The target is the UPF0102 protein EDD72_12213 from Bacillaceae, and the binder is a minibinder of 94 residues. The site poses a mixed chemical problem. Much of it is a β-strand whose backbone can pair with a strand from a partner, yet the side chains along it alternate between greasy and polar, with histidines, a glutamine and a lysine set among valines, isoleucines and a tyrosine. A nearby helix adds a small patch with an aromatic and an aliphatic residue. A binder must therefore pair with the strand, cover the nonpolar parts and avoid burying polar groups without a partner.

Target sequence: MTIQRKILGKWGEEKAKEYLLSQGYVLIEENWRTRYGELDLIMLDQGTVVFIEVRTKSNLHYGKAIESIDQRKQHKLLLTAQAFLQSKKWWDRPIRFDMVSLDKIQGVYHIQHVKDIINY

Starting binder sequence: MRRRRPVIIRLRFRTREGEKALEFTSSRSIEDIERRLEIWVARAYEILAEAGLPEPPIITTDIDRSRGEVNIVIEGDMSREVIRRLASLLRSLL

Predicted starting complex, target first:
């Protein structure tokens, strides 16, 4: 991972967090990691625990469709989320998986939030 | 076969002069609207960059697939002409 990519990833996660906080979400955890994978942001939307995948678009061609998460990555996210819920003893809370995409092209910022990206 | 509910699309502009809000409905699927929003955002980038705003504008799109709701907010010191172009373009794609 290049230093430039690491800085862009941190910027994207910080901007996603700022946006979701402004929408009334409450921060639970950031960059939570297990041997199965990692969760970028974990926040509370009222009573729902929301696991947020954060992406930054680094290409110059804006307008790409929201990329689906492939089945193998979906499985890793589900296992990691389950481990998180077990660590908090949150066995019966409703959960949701969201994506936040961030892009900056020609001095214009775009933040896109898509709810319910994984059917669980 | 159940009749599909229309998707509600809300477009809001936040400028120094105030706020303007528009609402649209579309009988297209949410997936089709997502693809059309990609086209609209690409053109919105061009229009906003061309306007040469003093501070970077921010486009926020919030897509709730389960509710069939799309909320779009554009923050920036846009002229009324830029607002009209962006709104007209979105309507044409829905």
């Amino acid at each position: 991972m290049t230093i430039q990519r690491k800085i862009l990833g941190k910027w994207g996660e910080e901007k996603a967090k700022e946006y979701l906080l402004s929408q009334g979400y409450v921060l639970i955890e950031e960059n939570w990691r297990t041997r199965y994978g990692e969760l970028d942001l974990i926040m509370l939307d009222q009573g729902t625990v929301v696991f947020i995948e954060v992406r930054t678009k680094s290409n110059l061609h804006y307008g790409k469709a929201i990329e689906s998460i492939d089945q193998r990555k979906q499985h890793k996210l589900l296992l990691t989320a389950q481990a998180f819920l077990q660590s908090k003893k949150w066995w019966d809370r409703p959960i949701r998986f969201d994506m936040v995409s961030l892009d900056k092209i020609q001095g214009v910022y775009h933040i896109q939030h898509v709810k319910d990206i994984i059917n669980y | 076969m159940r009749r599909r509910r229309p998707v509600i699309i809300r477009l809001r502009f936040r400028t120094r002069e105030g706020e303007k809000a528009l609402e649209f409905t579309s009988s297209r699927s949410i997936e089709d609207i997502e693809r059309r929003l990609e086209i609209w955002v690409a053109r919105a980038y061009e229009i906003l960059a061309e306007a040469g705003l003093p501070e970077p504008p921010i486009i926020t799109t919030d897509i709730d697939r389960s509710r069939g709701e799309v909320n779009i907010v554009i923050e920036g010191d846009m002229s009324r002409e830029v607002i009209r172009r962006l709104a007209s373009l979105l309507r044409s794609l829905l």

In the starting model, strand 3 of the binder lay along the target strand. Binder residues Pro57, Ile59, Thr61 and Ile63 paired through their backbones with target residues from Tyr109 to Lys115. Helix 1 of the binder supplied Val41, Tyr45 and Leu48, which covered target residues Ile105, Val108 and His110. The binder's Glu38 reached target residues Lys64 and Ala65, and its Arg65, in the loop after strand 3, lay on target Val114. Every structure and every outcome described here was computed; none has been tested in the laboratory, so whether any of these designs binds is unknown.

The first round made two substitutions in strand 3 of the binder, Ile59 to Pro and Asp62 to Ser. Once both were in the sequence, affinity was predicted to be far lower, and the starting design remained the current lead. Ile59 had covered target Val108 and His110 while its backbone paired with Tyr109 and Ile111; Asp62 had only grazed Tyr19, His113 and Lys115. In the new model neither residue had a dependable position. Proline generally fits poorly in a paired strand, which probably contributed, but the two changes were not separated.

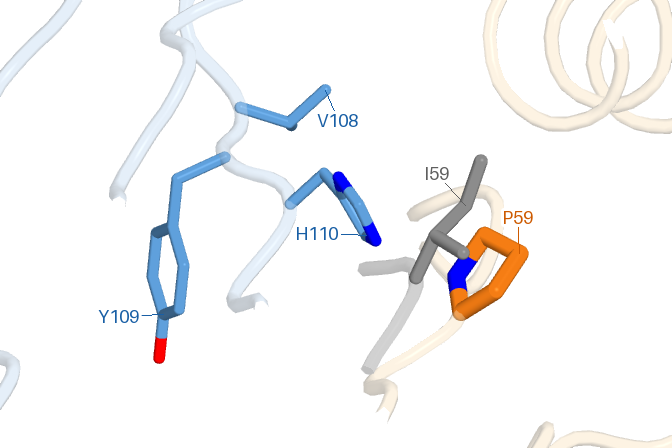
Ile59 to Pro in the binder, with the old side chain in gray, the new one in orange and target residues Val108, Tyr109 and His110 in blue. The close-ups each come from a single predicted structure, whose polar contacts are dashed; the description keeps to bonds found in a majority of the models.

The next round tried Thr61 to Phe, also in strand 3. The variant, modelled in complex with the target, was seemingly a much weaker binder, and the lead did not change. Thr61 had hydrogen-bonded through its side chain to target His110 and Gln112, while its backbone paired with Ile111 and His113. The model could not place Phe61 reliably against any of them. Phenylalanine is much larger than threonine and cannot form such side-chain hydrogen bonds, so size, polarity or both may have been at fault.

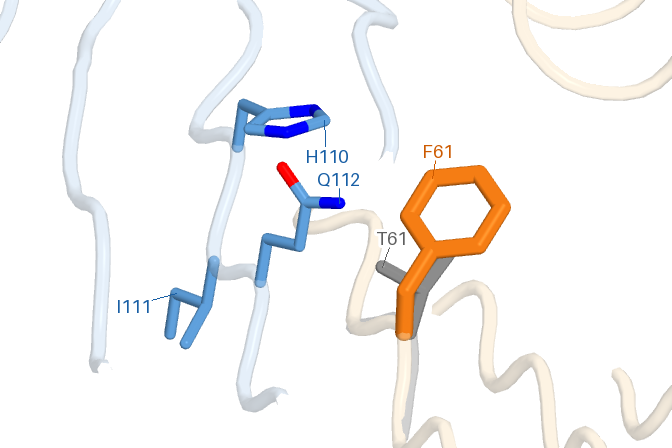
Thr61 to Phe in the binder, shown with target residues His110, Ile111 and Gln112.

Another round put tyrosine at the same position, Thr61 to Tyr. In the computed complex, this variant bound far less favorably than the current lead, which was kept. The contacts at stake were the same: hydrogen bonds to target His110 and Gln112, and backbone pairing with Ile111 and His113. Again, none was reliably modelled. Tyrosine does carry a hydroxyl group, so a missing polar group cannot be the whole explanation; the bulk of an aromatic ring is the likelier common problem.

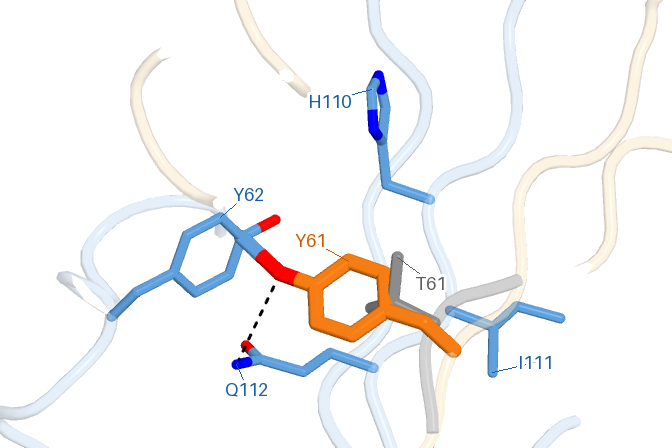
Thr61 to Tyr in the binder, shown with target residues Tyr62, His110, Ile111 and Gln112.

The following round changed the neighboring residue, Asp62 to His. With this substitution applied, binding to the target was expected to weaken, and the lead stood. Asp62 had made only glancing contact with target Tyr19, His113 and Lys115. His62 settled more firmly against His113 and Lys115, while Thr61 lost its hydrogen bond to Gln112. More contact at position 62 thus came with a poorer prediction, and the contacts alone do not explain why.

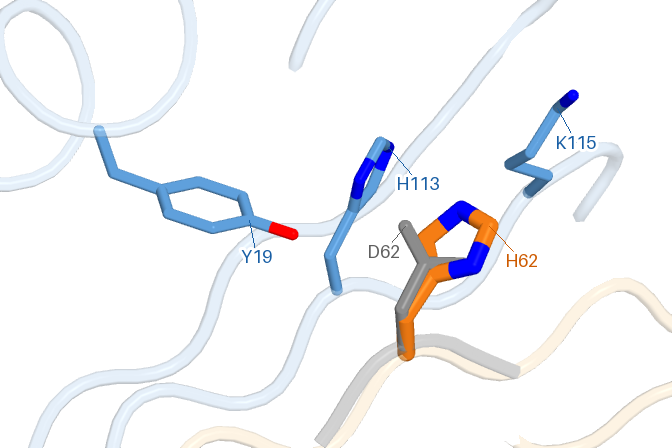
Asp62 to His in the binder, shown with target residues Tyr19, His113 and Lys115.

Two substitutions in helix 1 came together in the next round, Ala42 to Phe and Tyr45 to Trp. For this pair, binding to the target was predicted to stay about as it was, so the lead was retained. Ala42 had made no lasting contact, whereas Phe42 lay against target Tyr62. Tyr45 had covered Ile105 and Val108; Trp45 covered those and also reached Asp103 and His110. The added aromatic surface apparently brought no net gain, though the pair could conceal opposing effects.

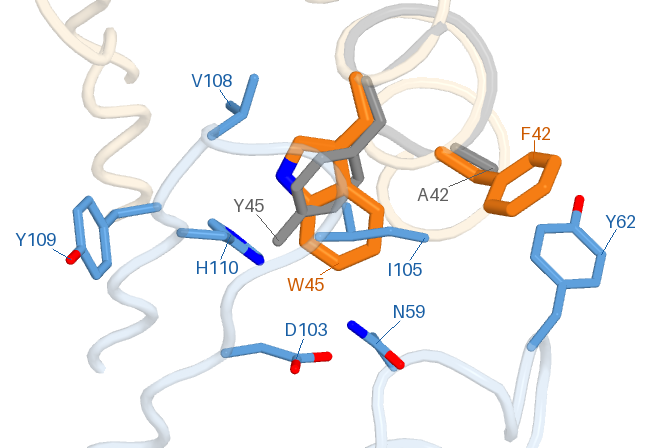
Tyr45 to Trp and Ala42 to Phe in the binder, shown with target residues Asn59, Tyr62, Asp103, Ile105, Val108, Tyr109 and His110.

Attention then moved to the loop after strand 3, with Arg65 to Val. This substitution within the binding region was predicted to have a roughly neutral influence, and the lead was unchanged. Arg65 had rested on target Val114; the shorter Val65 only brushed Val114, Lys115 and Asp116. Elsewhere, the binder's Thr61 gained packing against Gln112. At this edge of the interface, the long, charged side chain seemed dispensable.

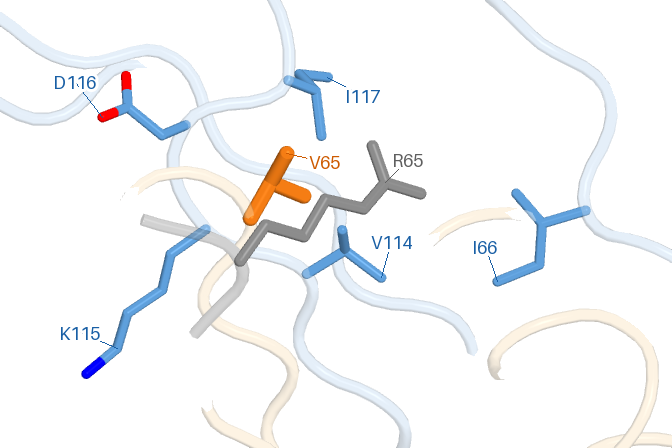
Arg65 to Val in the binder, shown with target residues Ile66, Val114, Lys115, Asp116 and Ile117.

The next round returned to strand 3 with Thr61 to Leu. Once leucine was in the sequence, affinity was predicted to be lower, and the lead held. Leu61 kept the backbone pairing with target Ile111 and His113 and packed against Gln112, but the threonine's side-chain hydrogen bonds to His110 and Gln112 were gone. Tyr45 of the binder gained a hydrogen bond to His110, which evidently did not make up the difference. Leucine is nonpolar, so the loss of polar partners offers a plausible reason.

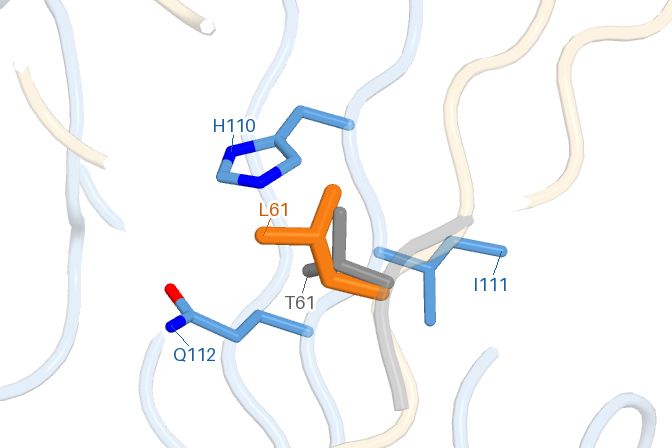
Thr61 to Leu in the binder, shown with target residues His110, Ile111 and Gln112.

A further round replaced a nonpolar strand residue with a polar one, Ile59 to Thr. The variant, modelled with the target, was seemingly a weaker binder than the current lead, which stayed in place. Thr59 preserved the backbone pairing with target Tyr109 and Ile111, and its side chain added a hydrogen bond to the backbone of Tyr109. It gave up the isoleucine's packing on Val108 and His110, however, and contacts from Thr61 and Ile63 to Gln112 also disappeared. The lost nonpolar cover probably outweighed the new hydrogen bond.

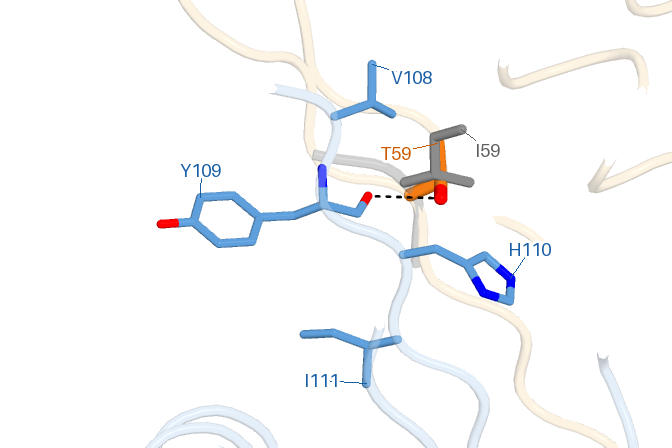
Ile59 to Thr in the binder, shown with target residues Val108, Tyr109, His110 and Ile111.

The same position was then given a charge, Ile59 to Lys. In the computed complex, the variant bound far less favorably than the current lead, which was not replaced. Where isoleucine had covered target Val108 and His110 and paired with Tyr109 and Ile111, lysine had no trustworthy placement. A positive charge is costly to bury against a nonpolar residue such as Val108, which may account for the drop.

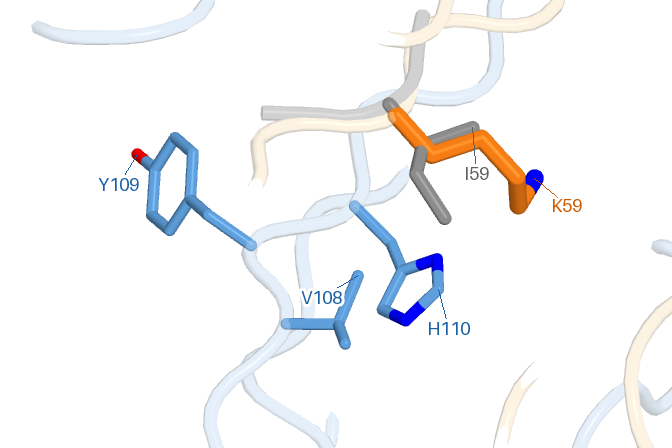
Ile59 to Lys in the binder, shown with target residues Val108, Tyr109 and His110.

Helix 1 was next, with Tyr45 to Phe and Leu48 to Trp made together. With both applied, binding to the target was expected to weaken, and the lead persisted. Phe45 still covered target Val108 but lost Ile105, and Trp48 held no steady contact where Leu48 had lain on Val108. The disturbance spread to the binder's Pro57 and Ile58, which lost their contacts with Val108 and Tyr109. Tryptophan's bulk may have been poorly accommodated, but the round cannot assign the loss to either substitution.

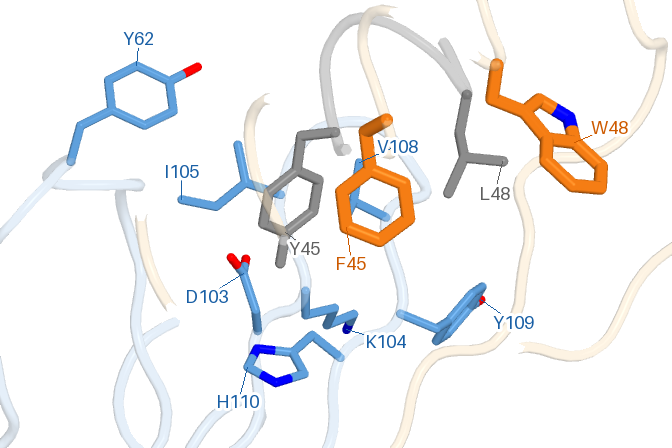
Tyr45 to Phe and Leu48 to Trp in the binder, shown with target residues Tyr62, Asp103, Lys104, Ile105, Val108, Tyr109 and His110.

Another round at the strand tested Ile59 to Asn. For this substitution, binding to the target was predicted to be much weaker, and the lead carried on. The packing on target Val108 and His110 and the pairing with Tyr109 and Ile111 were no longer reliably modelled. Asparagine is uncharged, so charge alone cannot explain the failures at this position. Polarity in place of a nonpolar side chain is a likelier shared cause for threonine, lysine and asparagine.

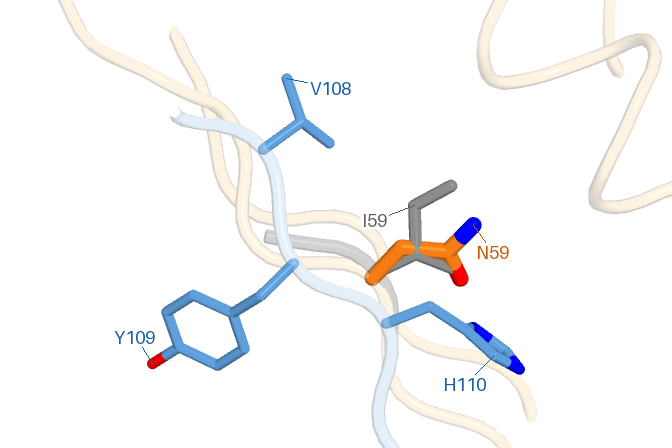
Ile59 to Asn in the binder, shown with target residues Val108, Tyr109 and His110.

The next substitution, Ile63 to Asn, lay farther along strand 3. Within the binding region, it was predicted to disfavor binding strongly, and the lead was kept. Ile63 had packed on target Gln112 and Val114 while its backbone paired with His113 and Lys115. Asn63 had no clear position in the model. As at position 59, a polar side chain was probably a poor substitute for a nonpolar one.

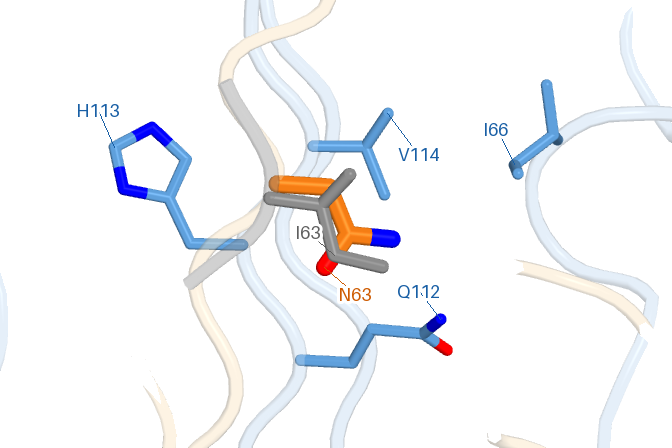
Ile63 to Asn in the binder, shown with target residues Ile66, Gln112, His113 and Val114.

The round after that changed Ile58 to Thr, near the start of strand 3. Once threonine was in the sequence, affinity was predicted to be about the same, and the lead did not move. Thr58 still lay against target Tyr109, as Ile58 had. The binder's Thr61 lost its hydrogen bond to Gln112, with little apparent cost. The preserved contact with Tyr109 may explain why this position tolerated a more polar residue.

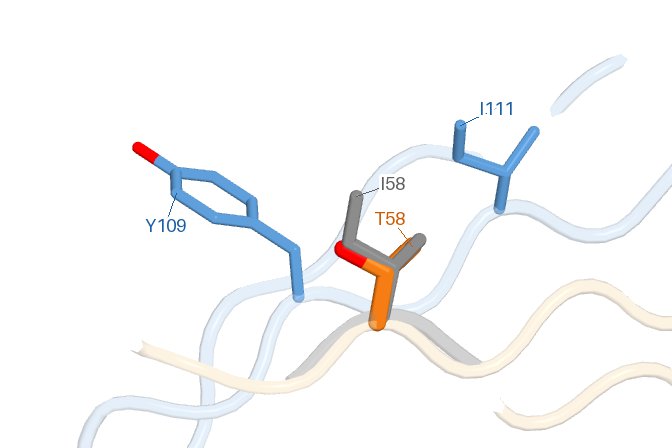
Ile58 to Thr in the binder, shown with target residues Tyr109 and Ile111.

Position 63 was then revisited with Ile63 to Thr. The variant, modelled with the target, was seemingly a weaker binder, so the lead remained. Thr63 retained the backbone pairing with target His113 and Lys115 but lost the isoleucine's packing on Gln112 and Val114; Thr61 also lost its hydrogen bond to Gln112. Reduced nonpolar cover is the likeliest reason, since the pairing itself survived.

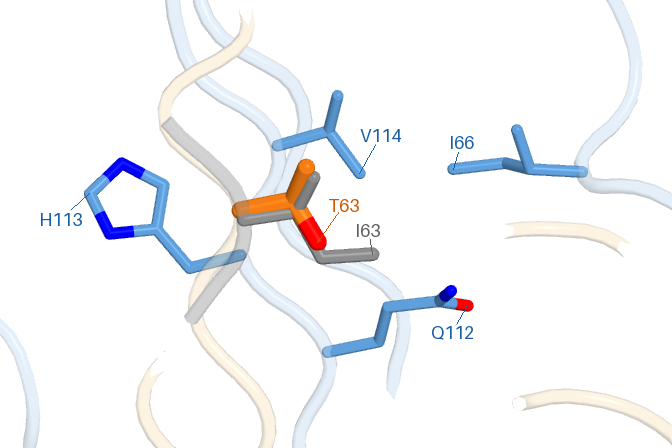
Ile63 to Thr in the binder, shown with target residues Ile66, Gln112, His113 and Val114.

The next round went back to position 62 with Asp62 to Val. In the computed complex, this variant bound more favorably than the current lead and replaced it, so Val62 was carried forward. Asp62 had merely grazed target Tyr19, His113 and Lys115, whereas Val62 packed on His113. Two contacts with Gln112, from Thr61 and Ile63, were lost. Losing the acid's charge cannot be the sole reason, because histidine had removed it too; valine's compact, nonpolar side chain, well suited to a strand, may have mattered.

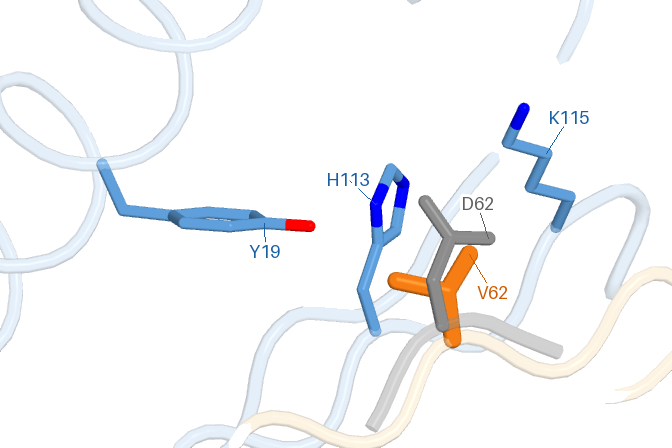
Asp62 to Val in the binder, shown with target residues Tyr19, His113 and Lys115.

With Val62 in place, the following round made Ala42 to Gly in helix 1. When this was applied, binding to the target was expected to persist essentially unchanged, and the lead stayed the same. Both alanine and glycine just skimmed target Tyr62. Removing one small methyl group from so slight a contact would plausibly matter little.

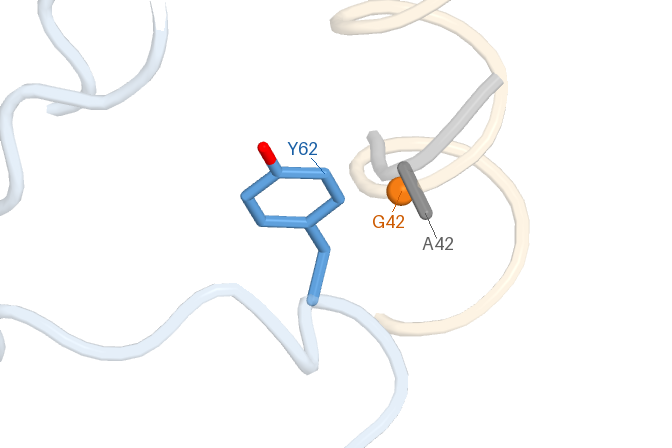
Ala42 to Gly in the binder, shown with target residue Tyr62.

Another helix 1 position was changed next, Glu34 to Leu. For this substitution, binding to the target was predicted to be stronger, and the variant became the current lead, carrying both Val62 and Leu34. Glu34 had made no steady contact; Leu34 packed on target Tyr62 and Ile66. Tyr45 gained a hydrogen bond to His110, while Ala49 and Arg65 lost their contacts with Gln106 and Val114. Replacing a charged side chain with a nonpolar one beside this greasy patch is a reasonable explanation.

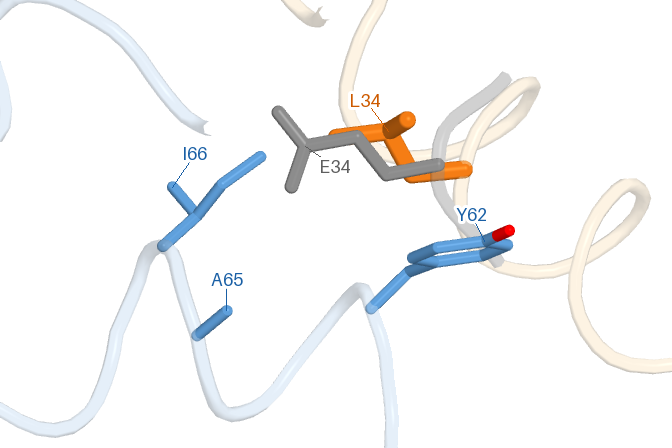
Glu34 to Leu in the binder, shown with target residues Tyr62, Ala65 and Ile66.

On that background, the next round tested Ile58 to Arg. Within the binding region, it was predicted to disfavor binding, and the lead was not displaced. Arg58 still packed on target Tyr109, and the binder's Ser66 gained a hydrogen bond to Asp116, but Pro56 lost its contact with Tyr109. That loss may have contributed, although the contacts do not fully account for the result.

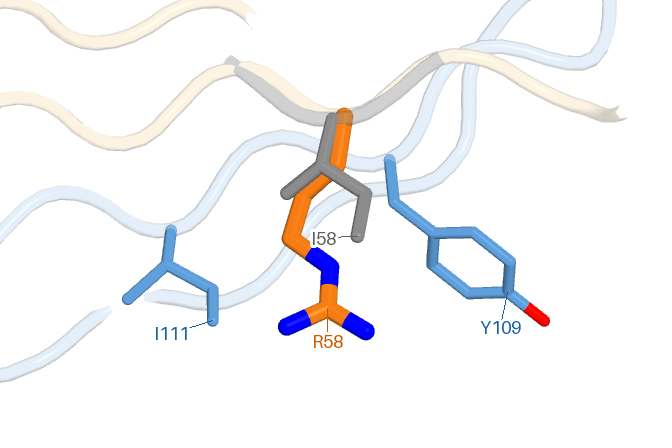
Ile58 to Arg in the binder, shown with target residues Tyr109 and Ile111.

The round that followed combined Tyr45 to Lys in helix 1 with Gly68 to Phe in strand 4. Once both were in the sequence, affinity was predicted to be higher, and the pair was carried forward in a new lead. Tyr45 had covered target Ile105, Val108 and His110 and hydrogen-bonded to His110. Lys45 gave up that hydrogen bond, kept the packing and formed a salt bridge with Asp103. Position 68 had no steady contact before or after, while Arg65 gained a hydrogen bond to the backbone of Asp116. The opposite charges of Lys45 and Asp103 offer a likely reason, but the contribution of Phe68 was not isolated.

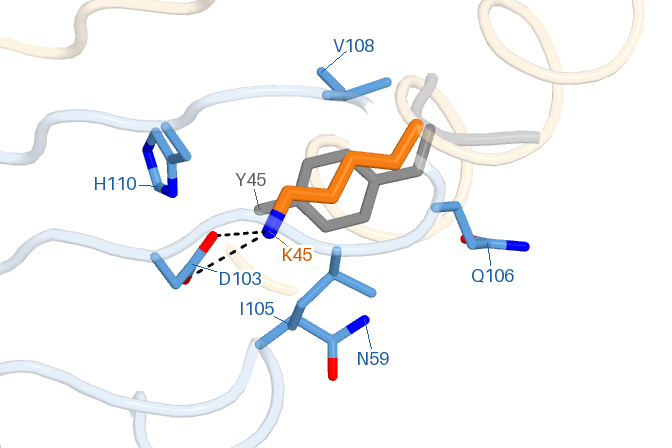
Tyr45 to Lys in the binder, shown with target residues Asn59, Asp103, Ile105, Gln106, Val108 and His110.

This last lead was the best design overall, with Glu34 to Leu, Tyr45 to Lys, Asp62 to Val and Gly68 to Phe. It was predicted to bind far better than the starting design.

Final binder sequence: MRRRRPVIIRLRFRTREGEKALEFTSSRSIEDILRRLEIWVARAKEILAEAGLPEPPIITTVIDRSRFEVNIVIEGDMSREVIRRLASLLRSLL

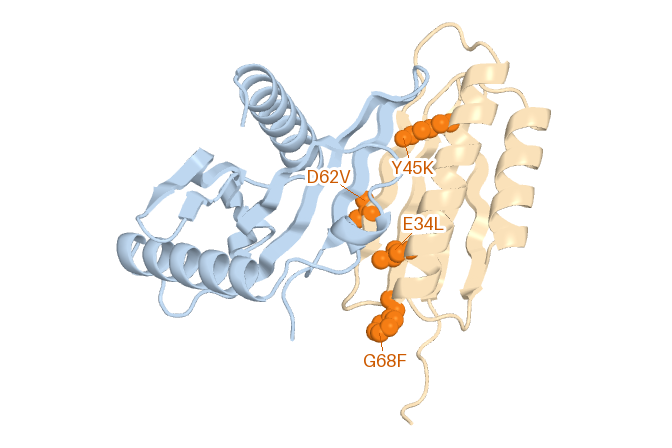
The whole final complex, with the target in pale blue, the binder in pale orange and the side chains that differ from the start as orange spheres.

Taken together, the predictions favor a binder that pairs its strand 3 with the target strand from Tyr109 to Lys115 and matches each side chain to its surroundings. Positions 59 and 63 carry much of the interface and favor isoleucine: polar replacements at either were predicted to weaken binding, even when threonine preserved the backbone pairing. Position 61 favors the small, polar threonine over leucine, phenylalanine or tyrosine. Its hydrogen bond to Gln112 alone seems expendable, since the improved Val62 variant lacked it. Position 62 favors valine over aspartate or histidine, while position 58 accepts isoleucine or threonine against Tyr109 but not, it seems, arginine.

On helix 1, position 34 favors a nonpolar residue facing Tyr62 and Ile66. Position 45 favors a side chain that can cover Ile105 and Val108, and lysine may add a useful charge pairing with Asp103, although it was tested only alongside Phe68. Leu48 is best left alone for now, as its one replacement came in a weaker double variant. Positions 42 and 65 appear forgiving. The main things to avoid are polar or charged residues at 59, polar ones at 63, and bulky ones at 61. Added contact is not a reliable guide by itself: His62 touched more of the target than Asp62 and was still predicted to bind less well.